The surface this binder covers, on a Pasteurellaceae protein containing a Phage-Barnase-EndoU-ColicinE5/D-RelE like nuclease 4 domain, runs across hydrophobic strand residues to a polar area with several lysines. The 63-residue minibinder meets it with two helices and a C-terminal loop. Nothing here was made or tested in a lab: all structures and binding effects are computed.

Target sequence: MTEKERLKKYINDIENAAFFFETHFINKEVVYSTDDENISIIFKRSNFMHLCGVKYDDGAREFFYAAINNRLDINKIKTKSDGTTFLKLSLLKSINFLLSSEITLTNNAIYLNIAFDKALKTKKQVFALTLIDNNRSFIPQSLLNLKNINNFPNGKVIKSIKSVHLQSRTEIIYL

Starting binder: ESPKEIFRRMSREEQKRAAKALVREIQEAQGAGDPEAAERARERFRALALVWLDNEESVDSLF

Each variant is compared with the parent sequence, the best design up to that point. Mutations are always in the binder.

What happens when two loop acids trade lengths, in p.Glu56Asp and p.Asp60Glu? Glu56 touches target Ser46, His50 and Ala60, while Asp60 pairs with target Lys88 and hydrogen-bonds to Ser142. Predicted binding is improved, and both mutations are kept. Glu60 retains those bonds and also reaches target Ile114, which may help, though neither change is tested alone.

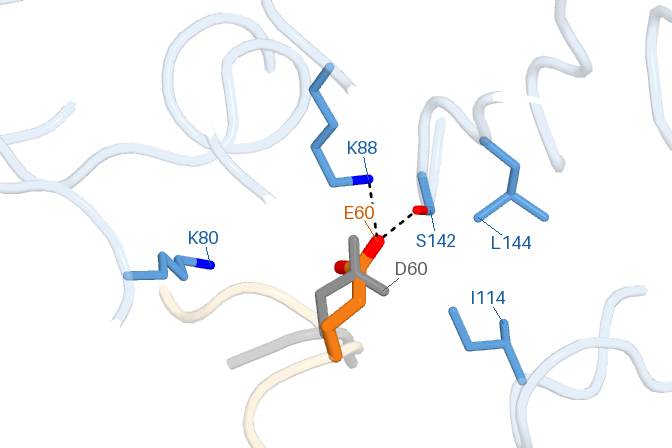
Position 60 in p.Asp60Glu beside target Lys88, Ile114 and Ser142, with the old side chain gray, the new one orange and target residues blue. Only one of the repeated predictions is pictured each time, with dashes for its possible hydrogen bonds; some don't hold up in repeat predictions, and the text doesn't count them.

How does p.Glu60Trp fare in place of that glutamate and its salt bridge to target Lys88? Predicted binding is greatly reduced. The binder shifts, and tryptophan lies against target Gly53 to Lys55, Thr79 and Lys80. A bulky, neutral ring probably cannot replace the charge pair.

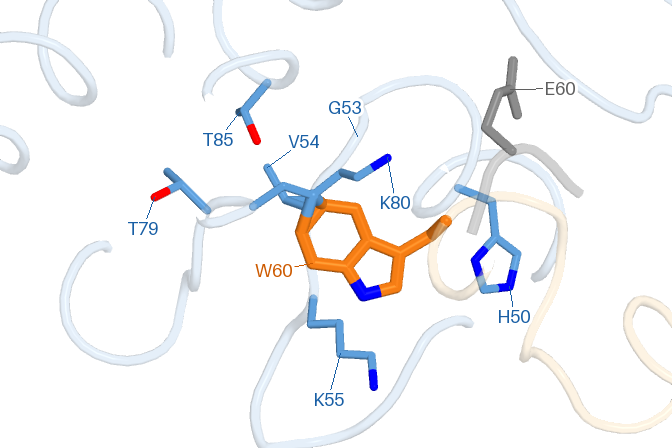
The p.Glu60Trp site with target Lys55, Thr79 and Lys80, the two binders overlaid.

Next, what of p.Leu50Glu with p.Glu57Asp? Leu50 rests on target Ile132, Asn134 and Ile139, and Glu57 pairs with target Lys55. The variant is expected to reduce affinity sharply. Asp57 keeps the salt bridge, but Glu50 only grazes the target, so a charge on this hydrophobic patch is the likelier cause.

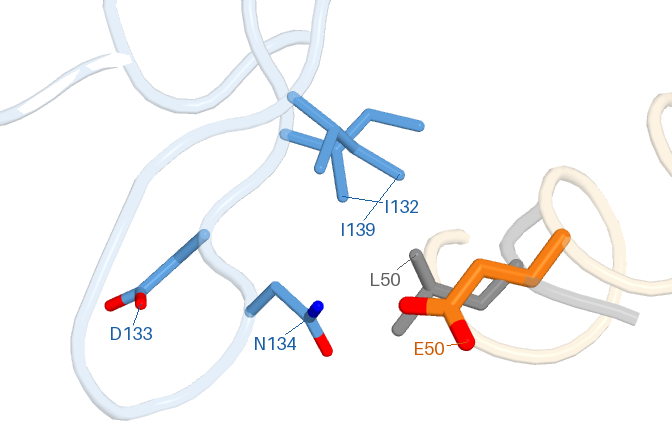
The p.Leu50Glu site near target Ile132, Asn134 and Ile139.

Can the third helix take p.Phe45Leu, p.Arg46Gln and p.Leu50Phe? Phe45 touches target Ala115, Arg46 forms a salt bridge with target Asp117, and Leu50 covers the isoleucines. Predicted binding is heavily reduced, with no reliable model of the complex. Lost charge or altered packing could be responsible.

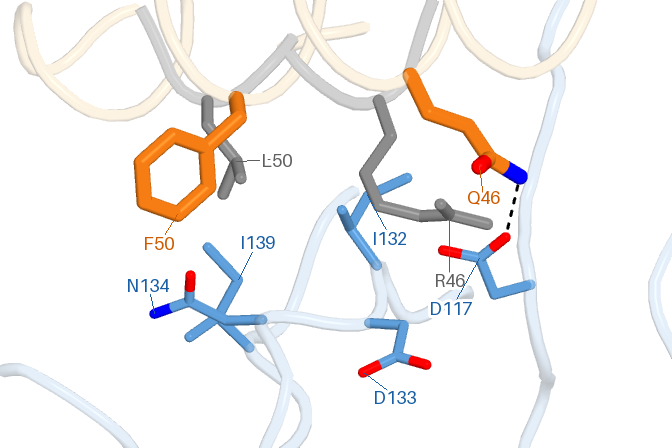
Mutations p.Leu50Phe and p.Arg46Gln with target Asp117, Ile132 and Ile139.

What does p.Ser58Asp do where serine touches target His50 and hydrogen-bonds to Lys80? It is expected to enhance affinity, and it joins the parent sequence. Asp58 hydrogen-bonds to target His50 and Ser142 and pairs with Lys88. A carboxylate seems to suit this polar, positive spot, even though binder Glu60 gives up its own bond to Ser142.

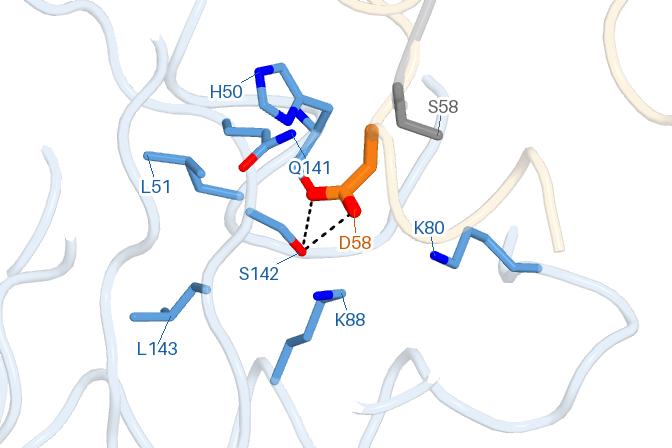
The p.Ser58Asp site among target His50, Lys88 and Ser142.

How do p.Gln27Val, p.Ala49Asn and p.Glu60Trp work together? Gln27 lies on target Ile110, Ala49 skims Ile132 and Gln141, and Glu60 meets Lys88 and Ile114. Predicted binding is much reduced, and the binder has no dependable placement. Trp60 was already costly alone, so this says little about the other two.

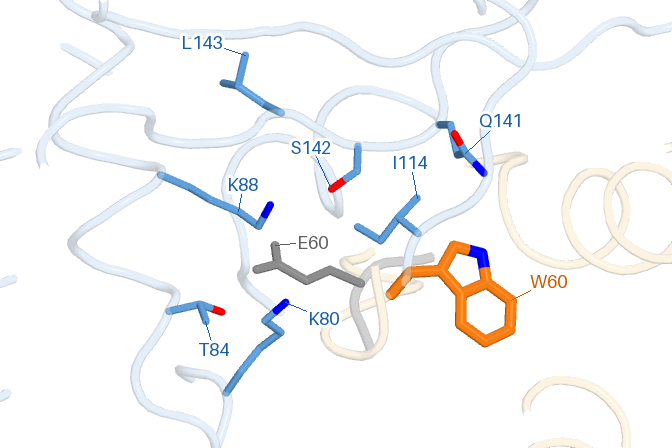
An overlay of p.Glu60Trp near target Lys88, Ile114 and Ser142.

What if p.Asp56Gly removes the side chain that touches target Ala60? A large reduction in affinity is expected. Glycine makes only glancing contact, and binder Asp58 leaves target Lys88 and Ser142 for Lys80. Added flexibility may unsettle the loop around that aspartate.

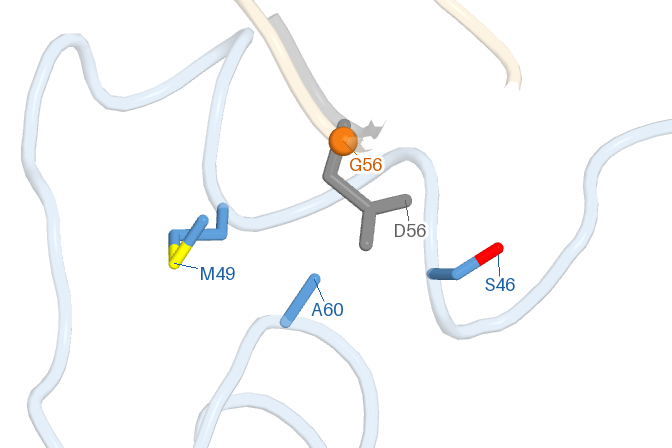
The p.Asp56Gly site with target Ser46, Met49 and Ala60.

On the second helix, how does p.Val23Leu play out against target Ile110 and Asn113, which valine touches? Predicted binding is reduced. Leucine keeps these contacts and adds target Ala115, but binder Asp58 loses its bonds to Lys88 and Ser142. The extra bulk may nudge the distant loop out of register.

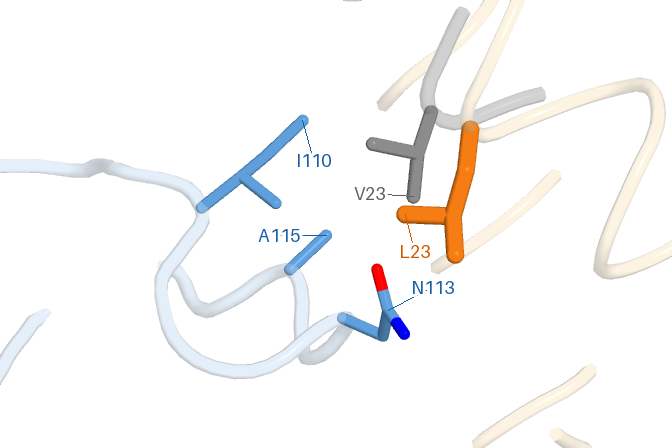
The p.Val23Leu site beside target Ile110, Asn113 and Ala115.

What comes of three aromatics, p.Ile26Phe, p.Leu53Phe and p.Glu60Tyr? Ile26 contacts target Ile110, Leu53 sits against His50, Ile139 and Gln141, and Glu60 pairs with Lys88. Predicted binding is steeply reduced, and no credible complex emerges. Crowding and the missing charge are both plausible causes.

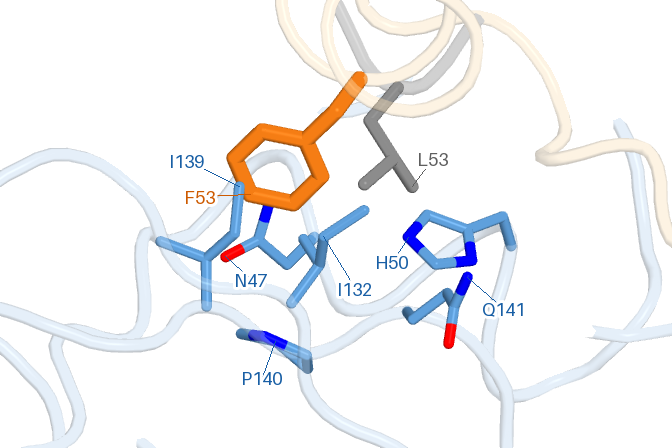
An overlay of p.Leu53Phe near target His50, Ile139 and Gln141.

And p.Ile26Tyr with p.Ser61Gln and p.Phe63His? The original residues meet target Ile110, Lys80, and Asn113 with Ile114, respectively. This set is expected to reduce affinity severely, leaving the binding mode uncertain. Two hydrophobic contacts become more polar, which may matter, but the effects cannot be separated.

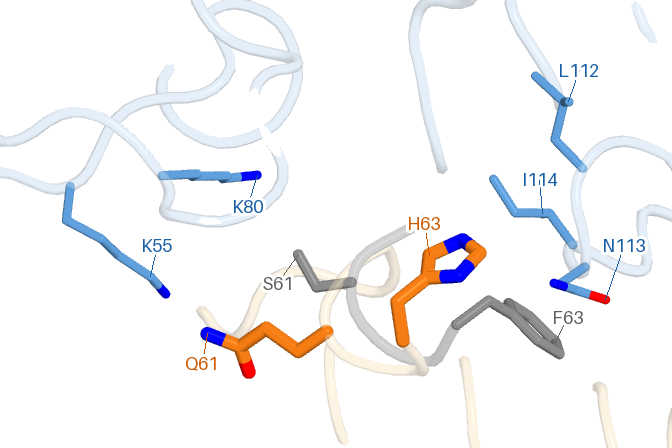
Mutations p.Ser61Gln and p.Phe63His with target Lys80, Asn113 and Ile114.

How does a charge reversal, p.Asp56Arg, behave at the contact with target Ala60? Predicted binding is strongly reduced. Arginine merely brushes target Ala60 and Arg61, and binder Asp58 again loses Lys88 and Ser142. Repulsion from the target's arginine may contribute, along with a disturbed loop.

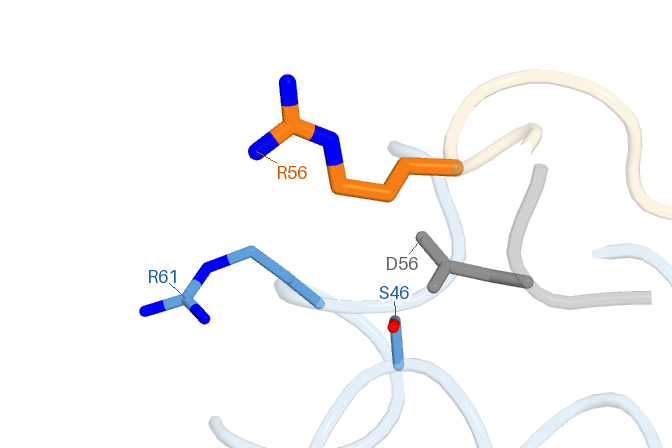
The p.Asp56Arg site near target Ser46 and Arg61, the two binders overlaid.

What about neutral amides, p.Asp56Gln and p.Asp58Gln? Asp56 touches target Ala60, and Asp58 bonds to His50, Lys88 and Ser142. Here the expectation is reduced affinity. The binder moves, Gln58 finds no lasting partner, and Glu60 parts from target Lys88. Glutamine may be too long for this stretch of loop.

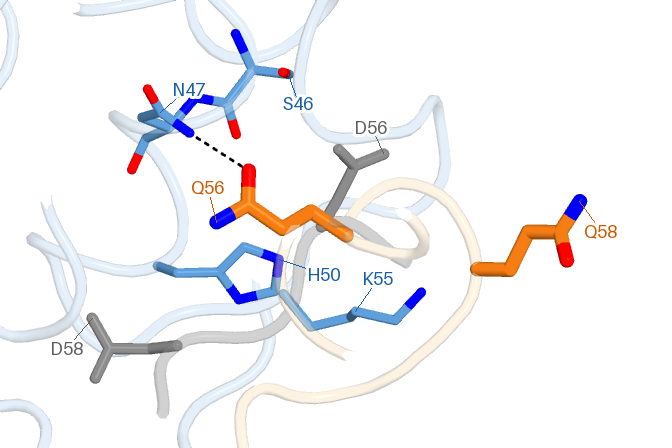
Overlaid binders showing p.Asp58Gln and p.Asp56Gln near target Ser46, His50 and Lys55.

Where do p.Arg46Ile and p.Ala49Val lead? Arg46 pairs with target Asp117 and leans on Ile132 and Asp133, while Ala49 hardly reaches the surface. Predicted binding is greatly reduced, with no trustworthy pose. The salt bridge is no longer possible, and β-branched residues tend to suit helices less well.

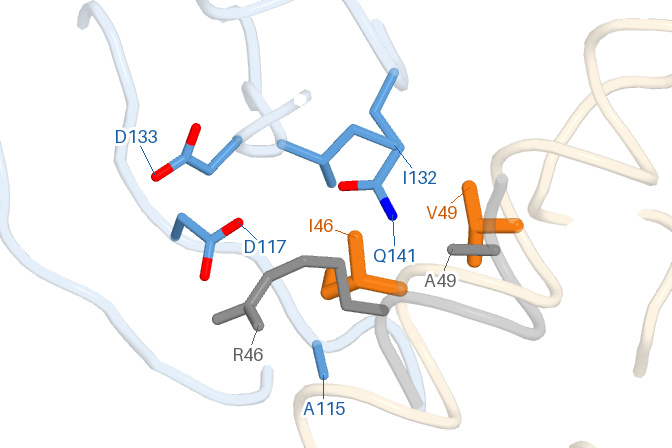
Mutations p.Arg46Ile and p.Ala49Val with target Asp117, Ile132 and Asp133.

How does the binder respond to p.Arg42Lys and p.Glu57His? Arg42 lies against target Asn108, and Glu57 pairs with target Lys55. Affinity is expected to be far lower. Lys42 scarcely meets Asn108, and His57 offers Lys55 a hydrogen bond in place of a salt bridge. Either weaker contact could explain it.

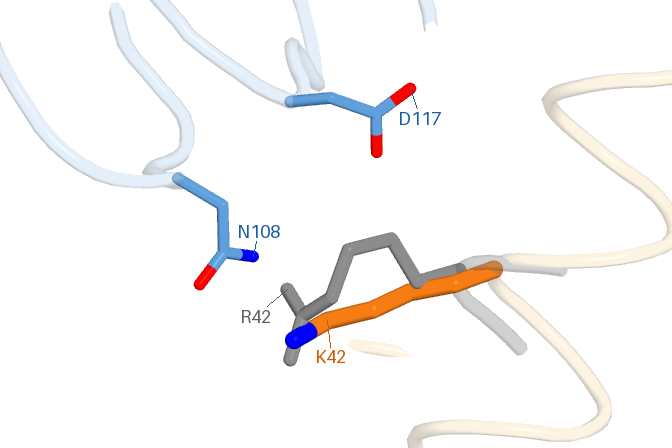
The p.Arg42Lys site with target Asn108 and Asp117.

What follows from p.Arg46Ala, p.Val59Thr and p.Phe63Arg? Arg46 holds target Asp117, Val59 touches Gln141, and Phe63 covers Asn113 and Ile114. Predicted binding is drastically reduced, and the complex cannot be modelled with confidence. Every variant replacing Arg46 ends this way, suggesting that it matters, although it is never changed alone.

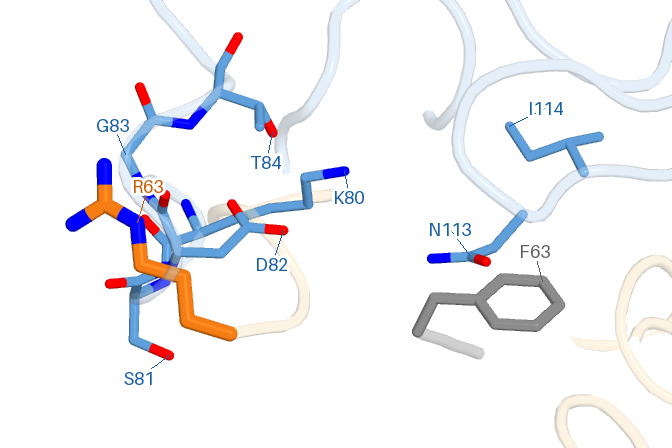
An overlay of p.Phe63Arg near target Lys80, Asn113 and Ile114.

What is the effect of p.Arg44Tyr with p.Glu60Asp? Arg44 has no consistent target partner, whereas Glu60 meets target Lys88 and Ile114. The pair is expected to reduce affinity substantially. Tyr44 also stays off the target, and Asp60 bonds to Lys80, Lys88 and Ser142 but loses Ile114. Binder Leu53 and Glu57 lose contacts too. With gains and losses mixed, the contacts do not clearly explain so large a drop.

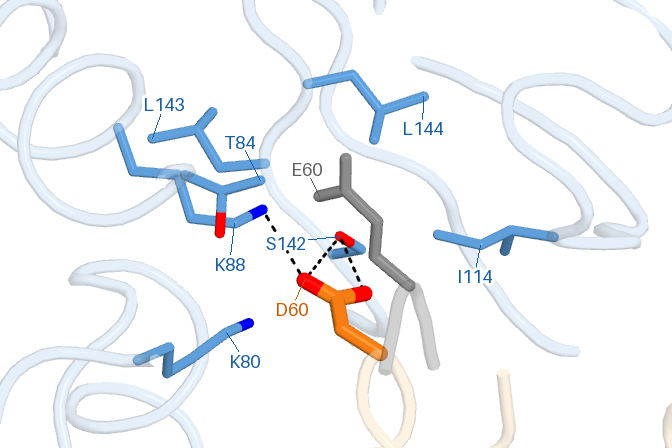
The p.Glu60Asp site among target Lys80, Lys88, Ile114 and Ser142.

How do p.Gln27Glu, p.Asp56Gly and p.Asp58Ser combine? Gln27 rests on target Ile110, Asp56 on Ala60, and Asp58 bonds to His50, Lys88 and Ser142. Predicted binding is improved, and all three enter the parent sequence. Glu27 stays on Ile110, Gly56 makes little contact, and Ser58 touches His50 and hydrogen-bonds to the backbone of target Gln141. Binder Phe45 gains target Ile114, while Leu50 and Leu53 gain Ile132. Glycine was costly beside Asp58, so its effect appears to depend on its companions, and no single mutation can take the credit.

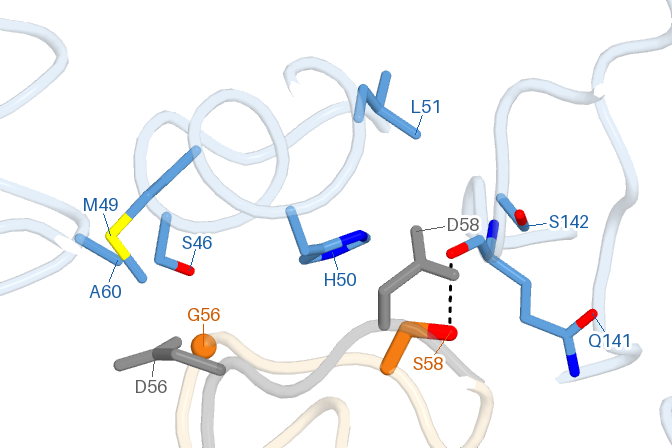
Mutations p.Asp58Ser and p.Asp56Gly with target His50, Ala60 and Gln141.

What does p.Ser61Leu bring to a position only faintly in touch with target Lys80? Predicted binding is sharply reduced. Leucine just grazes target Lys55, binder Glu57 loses its salt bridge to that lysine, and Ser58 lets go of the Gln141 backbone. A hydrophobic side chain here probably rearranges the loop while gaining little itself.

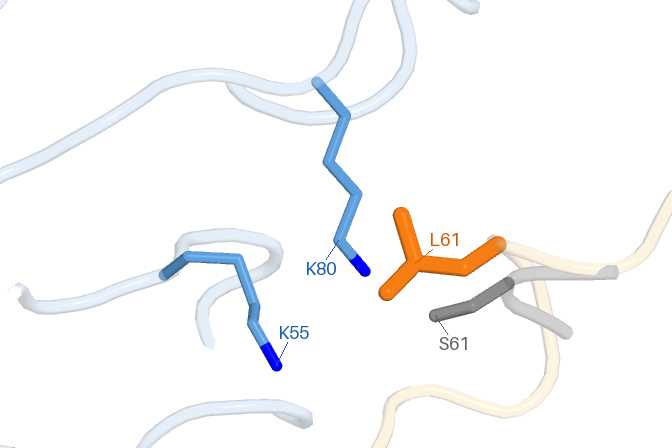
The p.Ser61Leu site near target Lys55 and Lys80.

The best design overall differs from the start by p.Gln27Glu, p.Glu56Gly and p.Asp60Glu. Its interface is modelled with confidence, and its predicted binding is greatly improved over the starting binder's.

Final binder: ESPKEIFRRMSREEQKRAAKALVREIEEAQGAGDPEAAERARERFRALALVWLDNGESVESLF

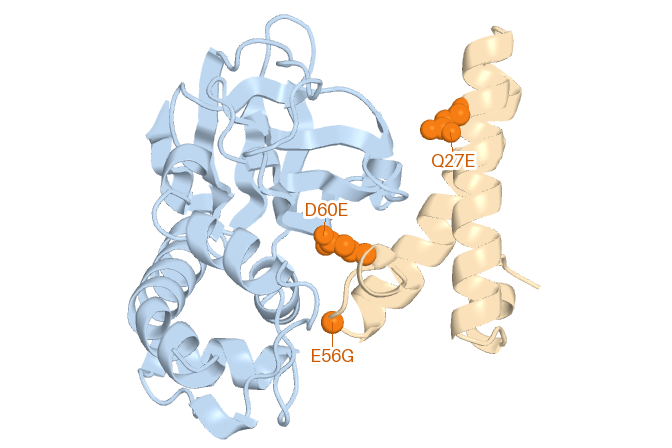
The final complex, with the target pale blue, the binder pale orange and side chains that differ from the start as orange spheres.

For this target, the predictions favor a closely fitted hydrophobic face. Binder Val23 and Ile26 cover target Ile110, Phe45 and Phe63 meet Ile114, and Ala49, Leu50 and Leu53 gather around Ile132. Around these, they favor binder Arg42 at target Asn108, Arg46 at Asp117, an acid at position 57 for Lys55, and Glu60 for Lys88 and Ile114. Many of these positions were only changed in combination, so their individual importance is inferred.

In the binder's loop, the predictions favor small residues chosen together: Asp56 with Asp58, or Gly56 with Ser58 in a design that also has Glu27. They argue against aromatics at position 60, arginine at 56, leucine at 23 or 61 and, less directly, a charge at 50 or the loss of Arg46.